The chemical problem at this site on a Bacillus HPr domain-containing protein is how to cover a helical patch of methionine, leucine and valine while accommodating the lysines and small polar side chains around it. The binder is an antibody Fv, with each chain numbered sequentially. All structures and outcomes here come from comparing computed models, and none has been measured.

Target: MKEIISTNINLDRHFTMKDMLEIYQAAKQYKGNTIIYCNQKSVDASNMPKLVSFLLTQKANTSIKVIVEGVQARKHLAKIKETCANRVSAFKKADQPLMTETV

Starting Fv: VH: QVQLQESGPGLVKPSETLSLTCTVSGFSITDDANHWVRQAPGKGLEWLGVINFLGQALYNTPFTSRLTISVDTSKNQFSLKLSSVTAADTAVYYCARLGDLAFDHWGQGTLVTVSS VL: EIVLTQSPDFQSVTPKEKVTITCRASQSVDSFLHWYQQKPDQSPKLLIKHASTLHSGIPSRFSGSGSGTDFTLTINSLEAEDAATYYCQQTYPKPFTFGQGTKLEIK

The first candidate puts methionine in place of heavy Leu98, a CDR-H3 residue that only grazes target Met17 and Leu56. This is predicted to stabilize the complex. The methionine's own contacts remain marginal, but heavy Val50 now rests against target Leu56, so the flexible, unbranched side chain may let its neighbours settle. This becomes the current lead.

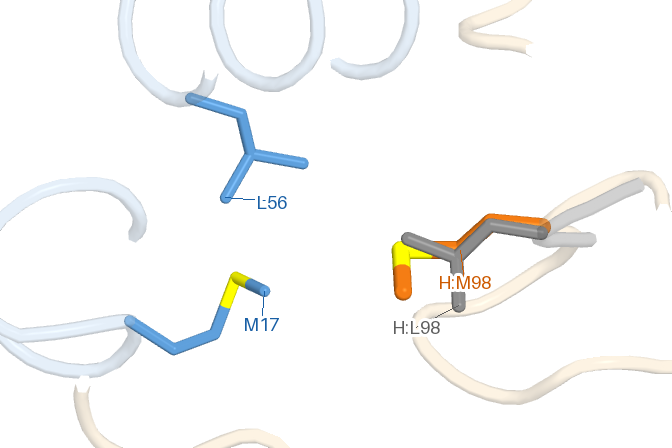
Methionine (orange) in place of heavy Leu98 (gray), with target Met17 and Leu56 (blue). These views use one predicted model apiece and draw its polar contacts as dashes; the text counts only contacts that most of the models share.

Next comes serine in place of heavy Ala33, which sits in CDR-H1 against target Ser53. The result is a poorer predicted binder. Serine keeps that contact, but heavy Val50 loses target Leu56. A hydroxyl may be awkward to bury here.

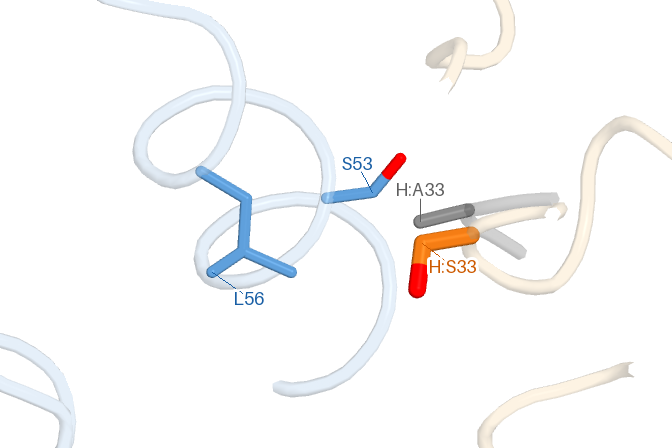
Serine in place of heavy Ala33, with target Ser53 and Leu56.

Heavy Leu101 in CDR-H3 nestles among target Met17, Leu21 and Val52. Phenylalanine in its place gives a predicted loss. The ring keeps those partners and adds target Met48, but light Phe32 loses target Leu21, suggesting that the extra bulk crowds a neighbour.

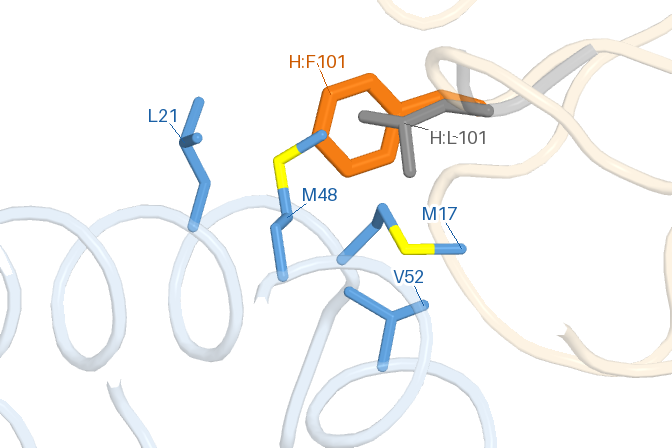
Phenylalanine in place of heavy Leu101, with target Met17, Leu21, Met48 and Val52.

One candidate combines threonine in place of heavy Ile51, which skims target Thr57, with alanine in place of light Phe32, whose CDR-L1 ring covers target Met17, Lys18 and Leu21. The predicted loss is large. Threonine stays peripheral, and alanine finds no lasting partner. The salt bridge from light Asp30 to target Lys18 and the backbone hydrogen bond from light Tyr92 to target Met17 both disappear. Removing the ring is the likelier cause, though it is not isolated.

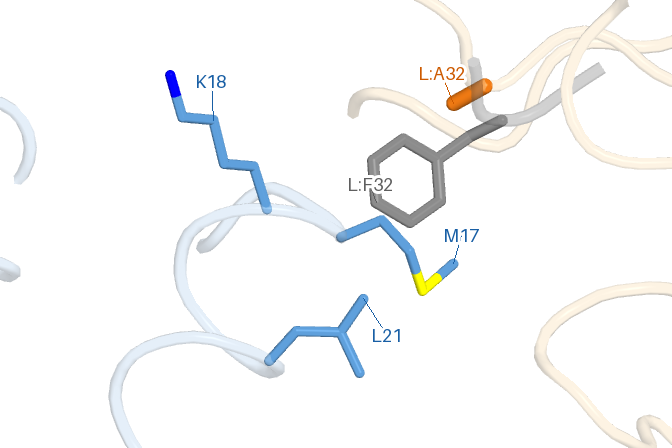
Alanine in place of light Phe32, with target Met17, Lys18 and Leu21.

In CDR-L3, light Tyr92 lies against target Thr16 as well as bonding to the Met17 backbone, and light Phe96 meets target Leu56. Phenylalanine in place of Tyr92, with proline in place of Phe96, is predicted to destabilize the complex severely. No reliable binding arrangement emerges, so contacts cannot assign blame, although proline could distort the loop.

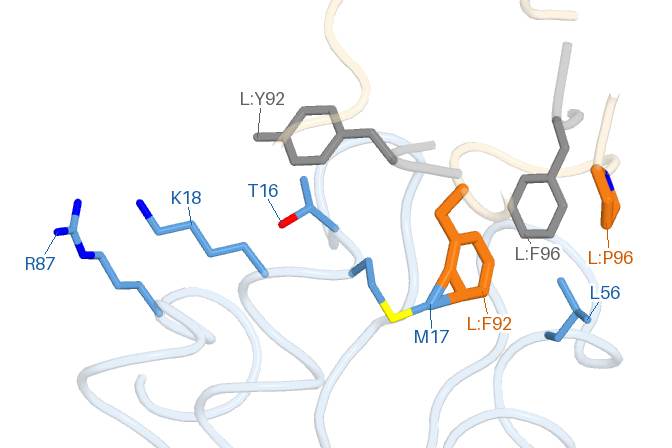
Phenylalanine and proline in place of light Tyr92 and Phe96, with target Thr16, Met17 and Leu56.

Histidine in place of light Phe96 changes only the ring facing target Leu56. This is a far poorer predicted binder. Histidine hardly reaches the leucine, probably because a smaller, polar ring covers a hydrophobic side chain badly.

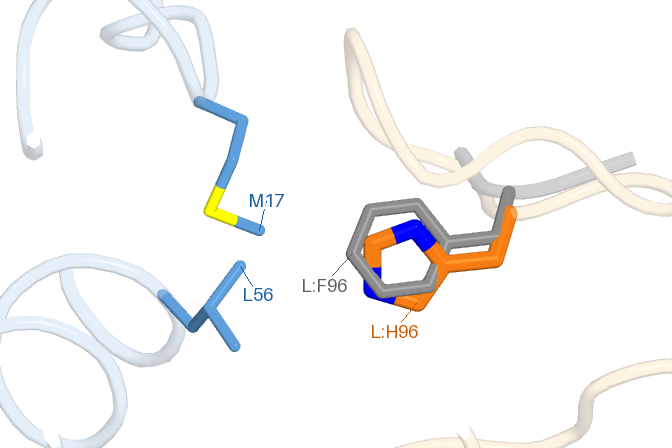
Histidine in place of light Phe96, with target Met17 and Leu56.

In CDR-H2, heavy Gln56 leans on target Lys41 and hydrogen-bonds to target Gln58. Tyrosine in its place brings a large predicted loss. It trades both partners for packing and a hydrogen bond with target Asn39, perhaps because the rigid ring cannot fit where glutamine lies.

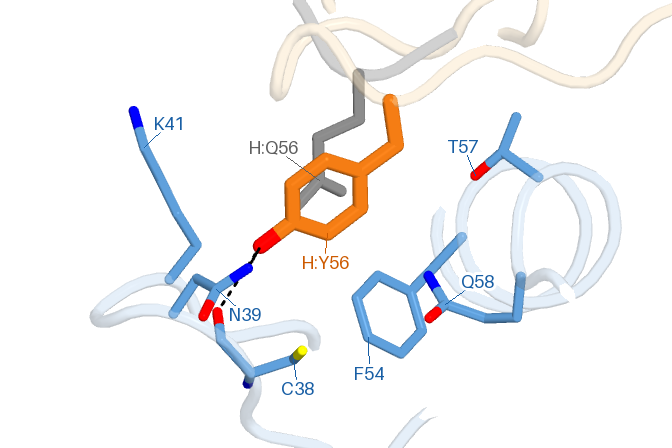
Tyrosine in place of heavy Gln56, with target Asn39, Lys41 and Gln58.

Tyrosine in place of light Phe32 adds a hydroxyl to the ring covering target Met17, Lys18 and Leu21. It is predicted to destabilize the complex greatly. The Fv cannot be placed with confidence, so it is only an inference that this hydrophobic contact has no room for a polar tip.

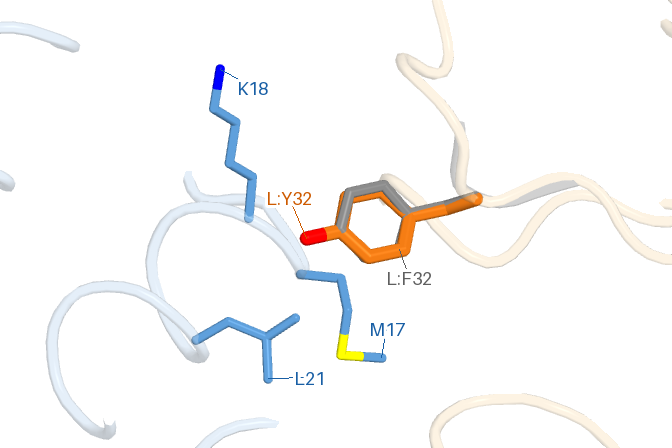
Tyrosine in place of light Phe32, overlaid on the current lead's pose, with target Met17, Lys18 and Leu21.

Tryptophan in place of light Tyr92 enlarges the ring beside target Thr16. A large predicted loss follows. Tryptophan keeps that contact and the backbone bond to target Met17, and also reaches target Lys18. Elsewhere, light Lys94 gains packing against target His14, while heavy Val50 loses target Leu56. These shifts do not readily explain so large an effect.

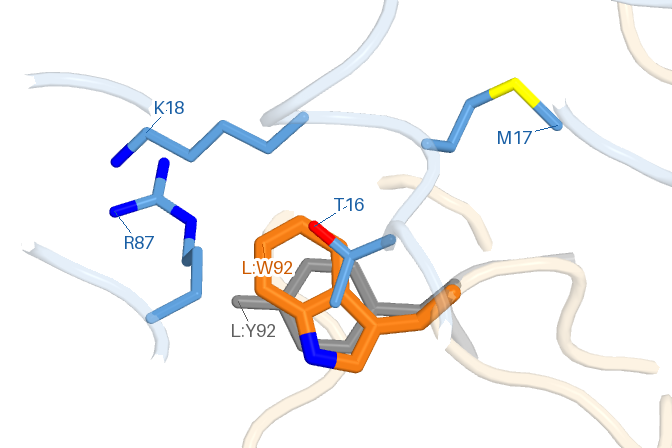
Tryptophan in place of light Tyr92, with target Thr16, Met17 and Lys18.

Another candidate puts glutamine in place of both heavy Thr30, at the fringe of target Lys50, and light Phe96, against target Leu56. It is a much poorer predicted binder. Each glutamine only brushes its partner, and heavy Val50 also lets go of target Leu56. As with histidine, uncovering that leucine is the likely cost, though the heavy substitution may contribute.

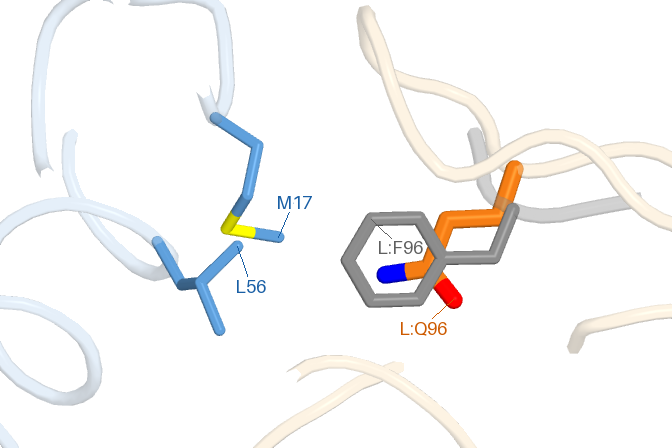
Glutamine in place of light Phe96, with target Met17 and Leu56.

Light Asp30 in CDR-L1 forms the salt bridge with target Lys18. Tyrosine in its place is predicted to destabilize the complex strongly. The ring lies along the lysine but cannot pair with its charge, which probably matters. Heavy Val50 also loses target Leu56, and light Lys94 loses its hydrogen bond to the target Gln58 backbone.

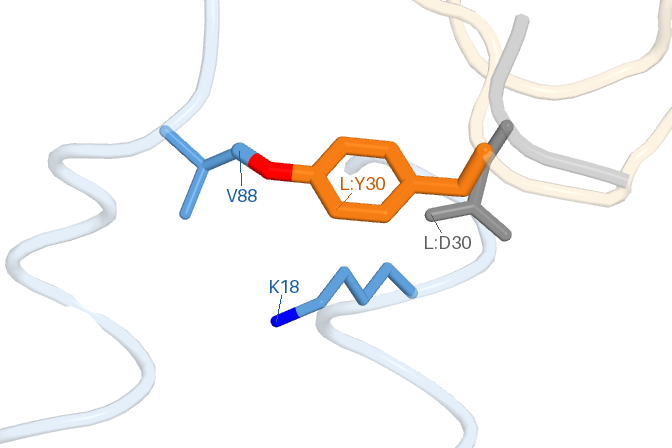
Tyrosine in place of light Asp30, with target Lys18 and Val88.

Glutamine in place of heavy Phe53, which contacts target Val43 and Lys50, comes with valine in place of light Tyr92, the partner of target Thr16 and Met17. Together they give a large predicted loss. The modelled arrangement is too uncertain to interpret, and losing either ring could be responsible.

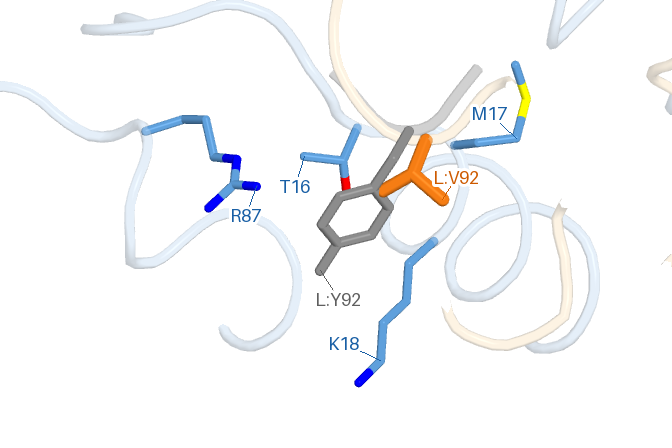
Valine in place of light Tyr92, with target Thr16, Met17 and Lys18.

The next pair is arginine in place of heavy Gln56, beside target Lys41 and Gln58, and methionine in place of light Phe32, over target Met17, Lys18 and Leu21. This makes a far poorer predicted binder, with no dependable geometry. Arginine might repel the nearby lysine, or methionine might be a poor substitute for a flat ring.

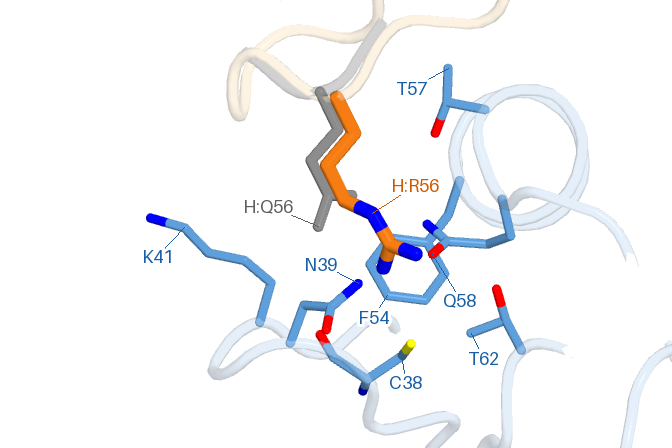
Arginine in place of heavy Gln56, overlaid on the current lead's pose, with target Lys41 and Gln58.

Glycine in place of heavy Ala33 and methionine in place of light Phe96 alter the residues touching target Ser53 and Leu56, respectively. The predicted loss is again large. The Fv docks differently, with glycine making a backbone hydrogen bond to target Val103 and methionine holding no consistent contact. Either substitution could have undermined the original fit.

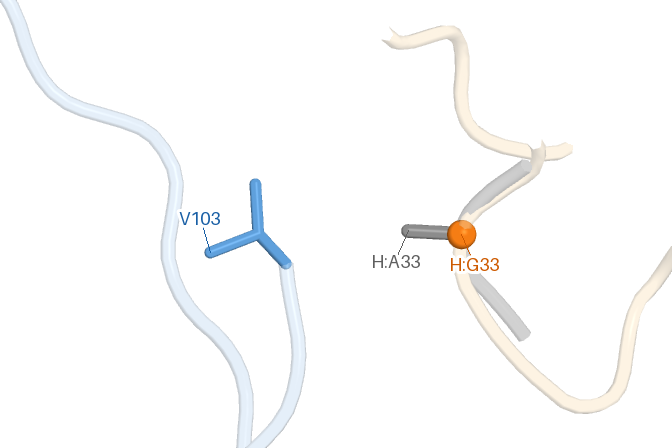
Glycine in place of heavy Ala33, with the current lead overlaid on the candidate's pose beside target Val103.

Asparagine in place of heavy Gln56 shortens the amide that reaches target Lys41 and Gln58, while threonine in place of light Pro93 changes a residue grazing target Thr16. Predicted binding is essentially unchanged, and the current lead stays. Asparagine only skims target Lys41 and Thr57, and threonine has no steady partner. New contacts may compensate: the heavy Thr30 backbone bonds to target Lys50, and light Lys94 presses against target His14.

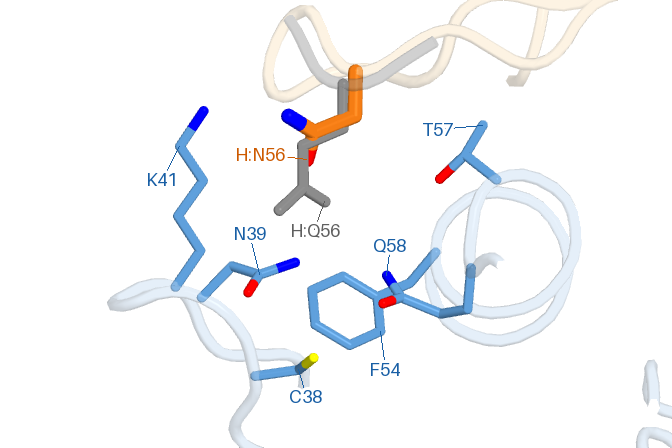
Asparagine in place of heavy Gln56, with target Lys41, Thr57 and Gln58.

Lysine in place of heavy Leu101 brings a charge to the position touching target Met17, Leu21 and Val52. This is predicted to destabilize the complex sharply. There is no trustworthy structure to inspect, but burying an unpaired charge among hydrophobic residues is usually costly.

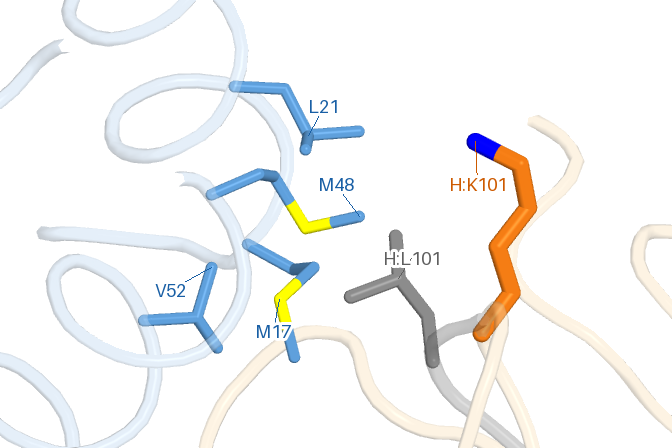
Lysine in place of heavy Leu101, overlaid on the current lead's pose, with target Met17, Leu21 and Val52.

Another candidate puts tyrosine in place of both heavy Asp32, which scarcely meets target Pro49 and Ser53, and heavy Leu54, which rests on target Lys41 and Phe54. The result is a predicted gain, and it becomes the current lead. Heavy Tyr32 packs against target Pro49, while heavy Tyr54 keeps the leucine's partners and hydrogen-bonds to the target Ser42 backbone. Heavy Met98 also closes on target Met17. Both rings plausibly help, but neither is tested alone.

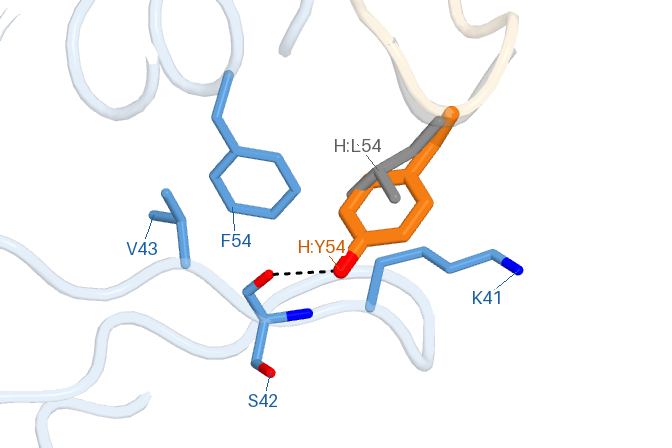
Tyrosine in place of heavy Leu54, with target Lys41, Ser42, Val43 and Phe54.

The best design overall carries heavy Tyr32, Tyr54 and Met98 with the light chain unchanged. It is a far better predicted binder than the starting Fv, and its interface is modelled with confidence.

Final Fv: VH: QVQLQESGPGLVKPSETLSLTCTVSGFSITDYANHWVRQAPGKGLEWLGVINFYGQALYNTPFTSRLTISVDTSKNQFSLKLSSVTAADTAVYYCARMGDLAFDHWGQGTLVTVSS VL: EIVLTQSPDFQSVTPKEKVTITCRASQSVDSFLHWYQQKPDQSPKLLIKHASTLHSGIPSRFSGSGSGTDFTLTINSLEAEDAATYYCQQTYPKPFTFGQGTKLEIK

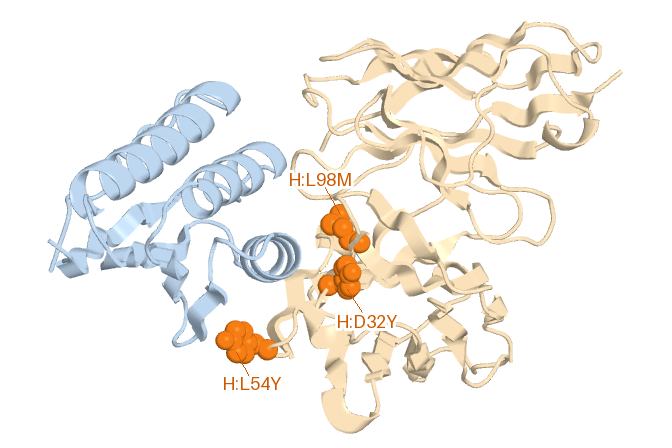
The final complex, with the target pale blue, the Fv pale orange and the substituted side chains as orange spheres.

For this target, the predictions favor closely fitted hydrophobic side chains at the centre: heavy Leu101 and light Phe32 over target Met17 and Leu21, heavy Met98 beside them, and light Phe96 and heavy Val50 on target Leu56. Heavy position 33 does best as a small, nonpolar alanine.

Around that centre, they favor keeping light Asp30 paired with target Lys18, light Tyr92 along target Thr16 and Met17, and an amide at heavy position 56. Heavy Asn52, Phe53 and Leu58 and light Lys94 also line the interface, though none is varied alone. Added rings are favored as the tyrosine pair at heavy positions 32 and 54.

The substitutions to avoid are those that put polar or charged groups on the hydrophobic patch, remove the light-chain rings or salt bridge, or add bulk at heavy positions 56 and 101 or light position 92. An extra contact alone does not ensure a predicted gain.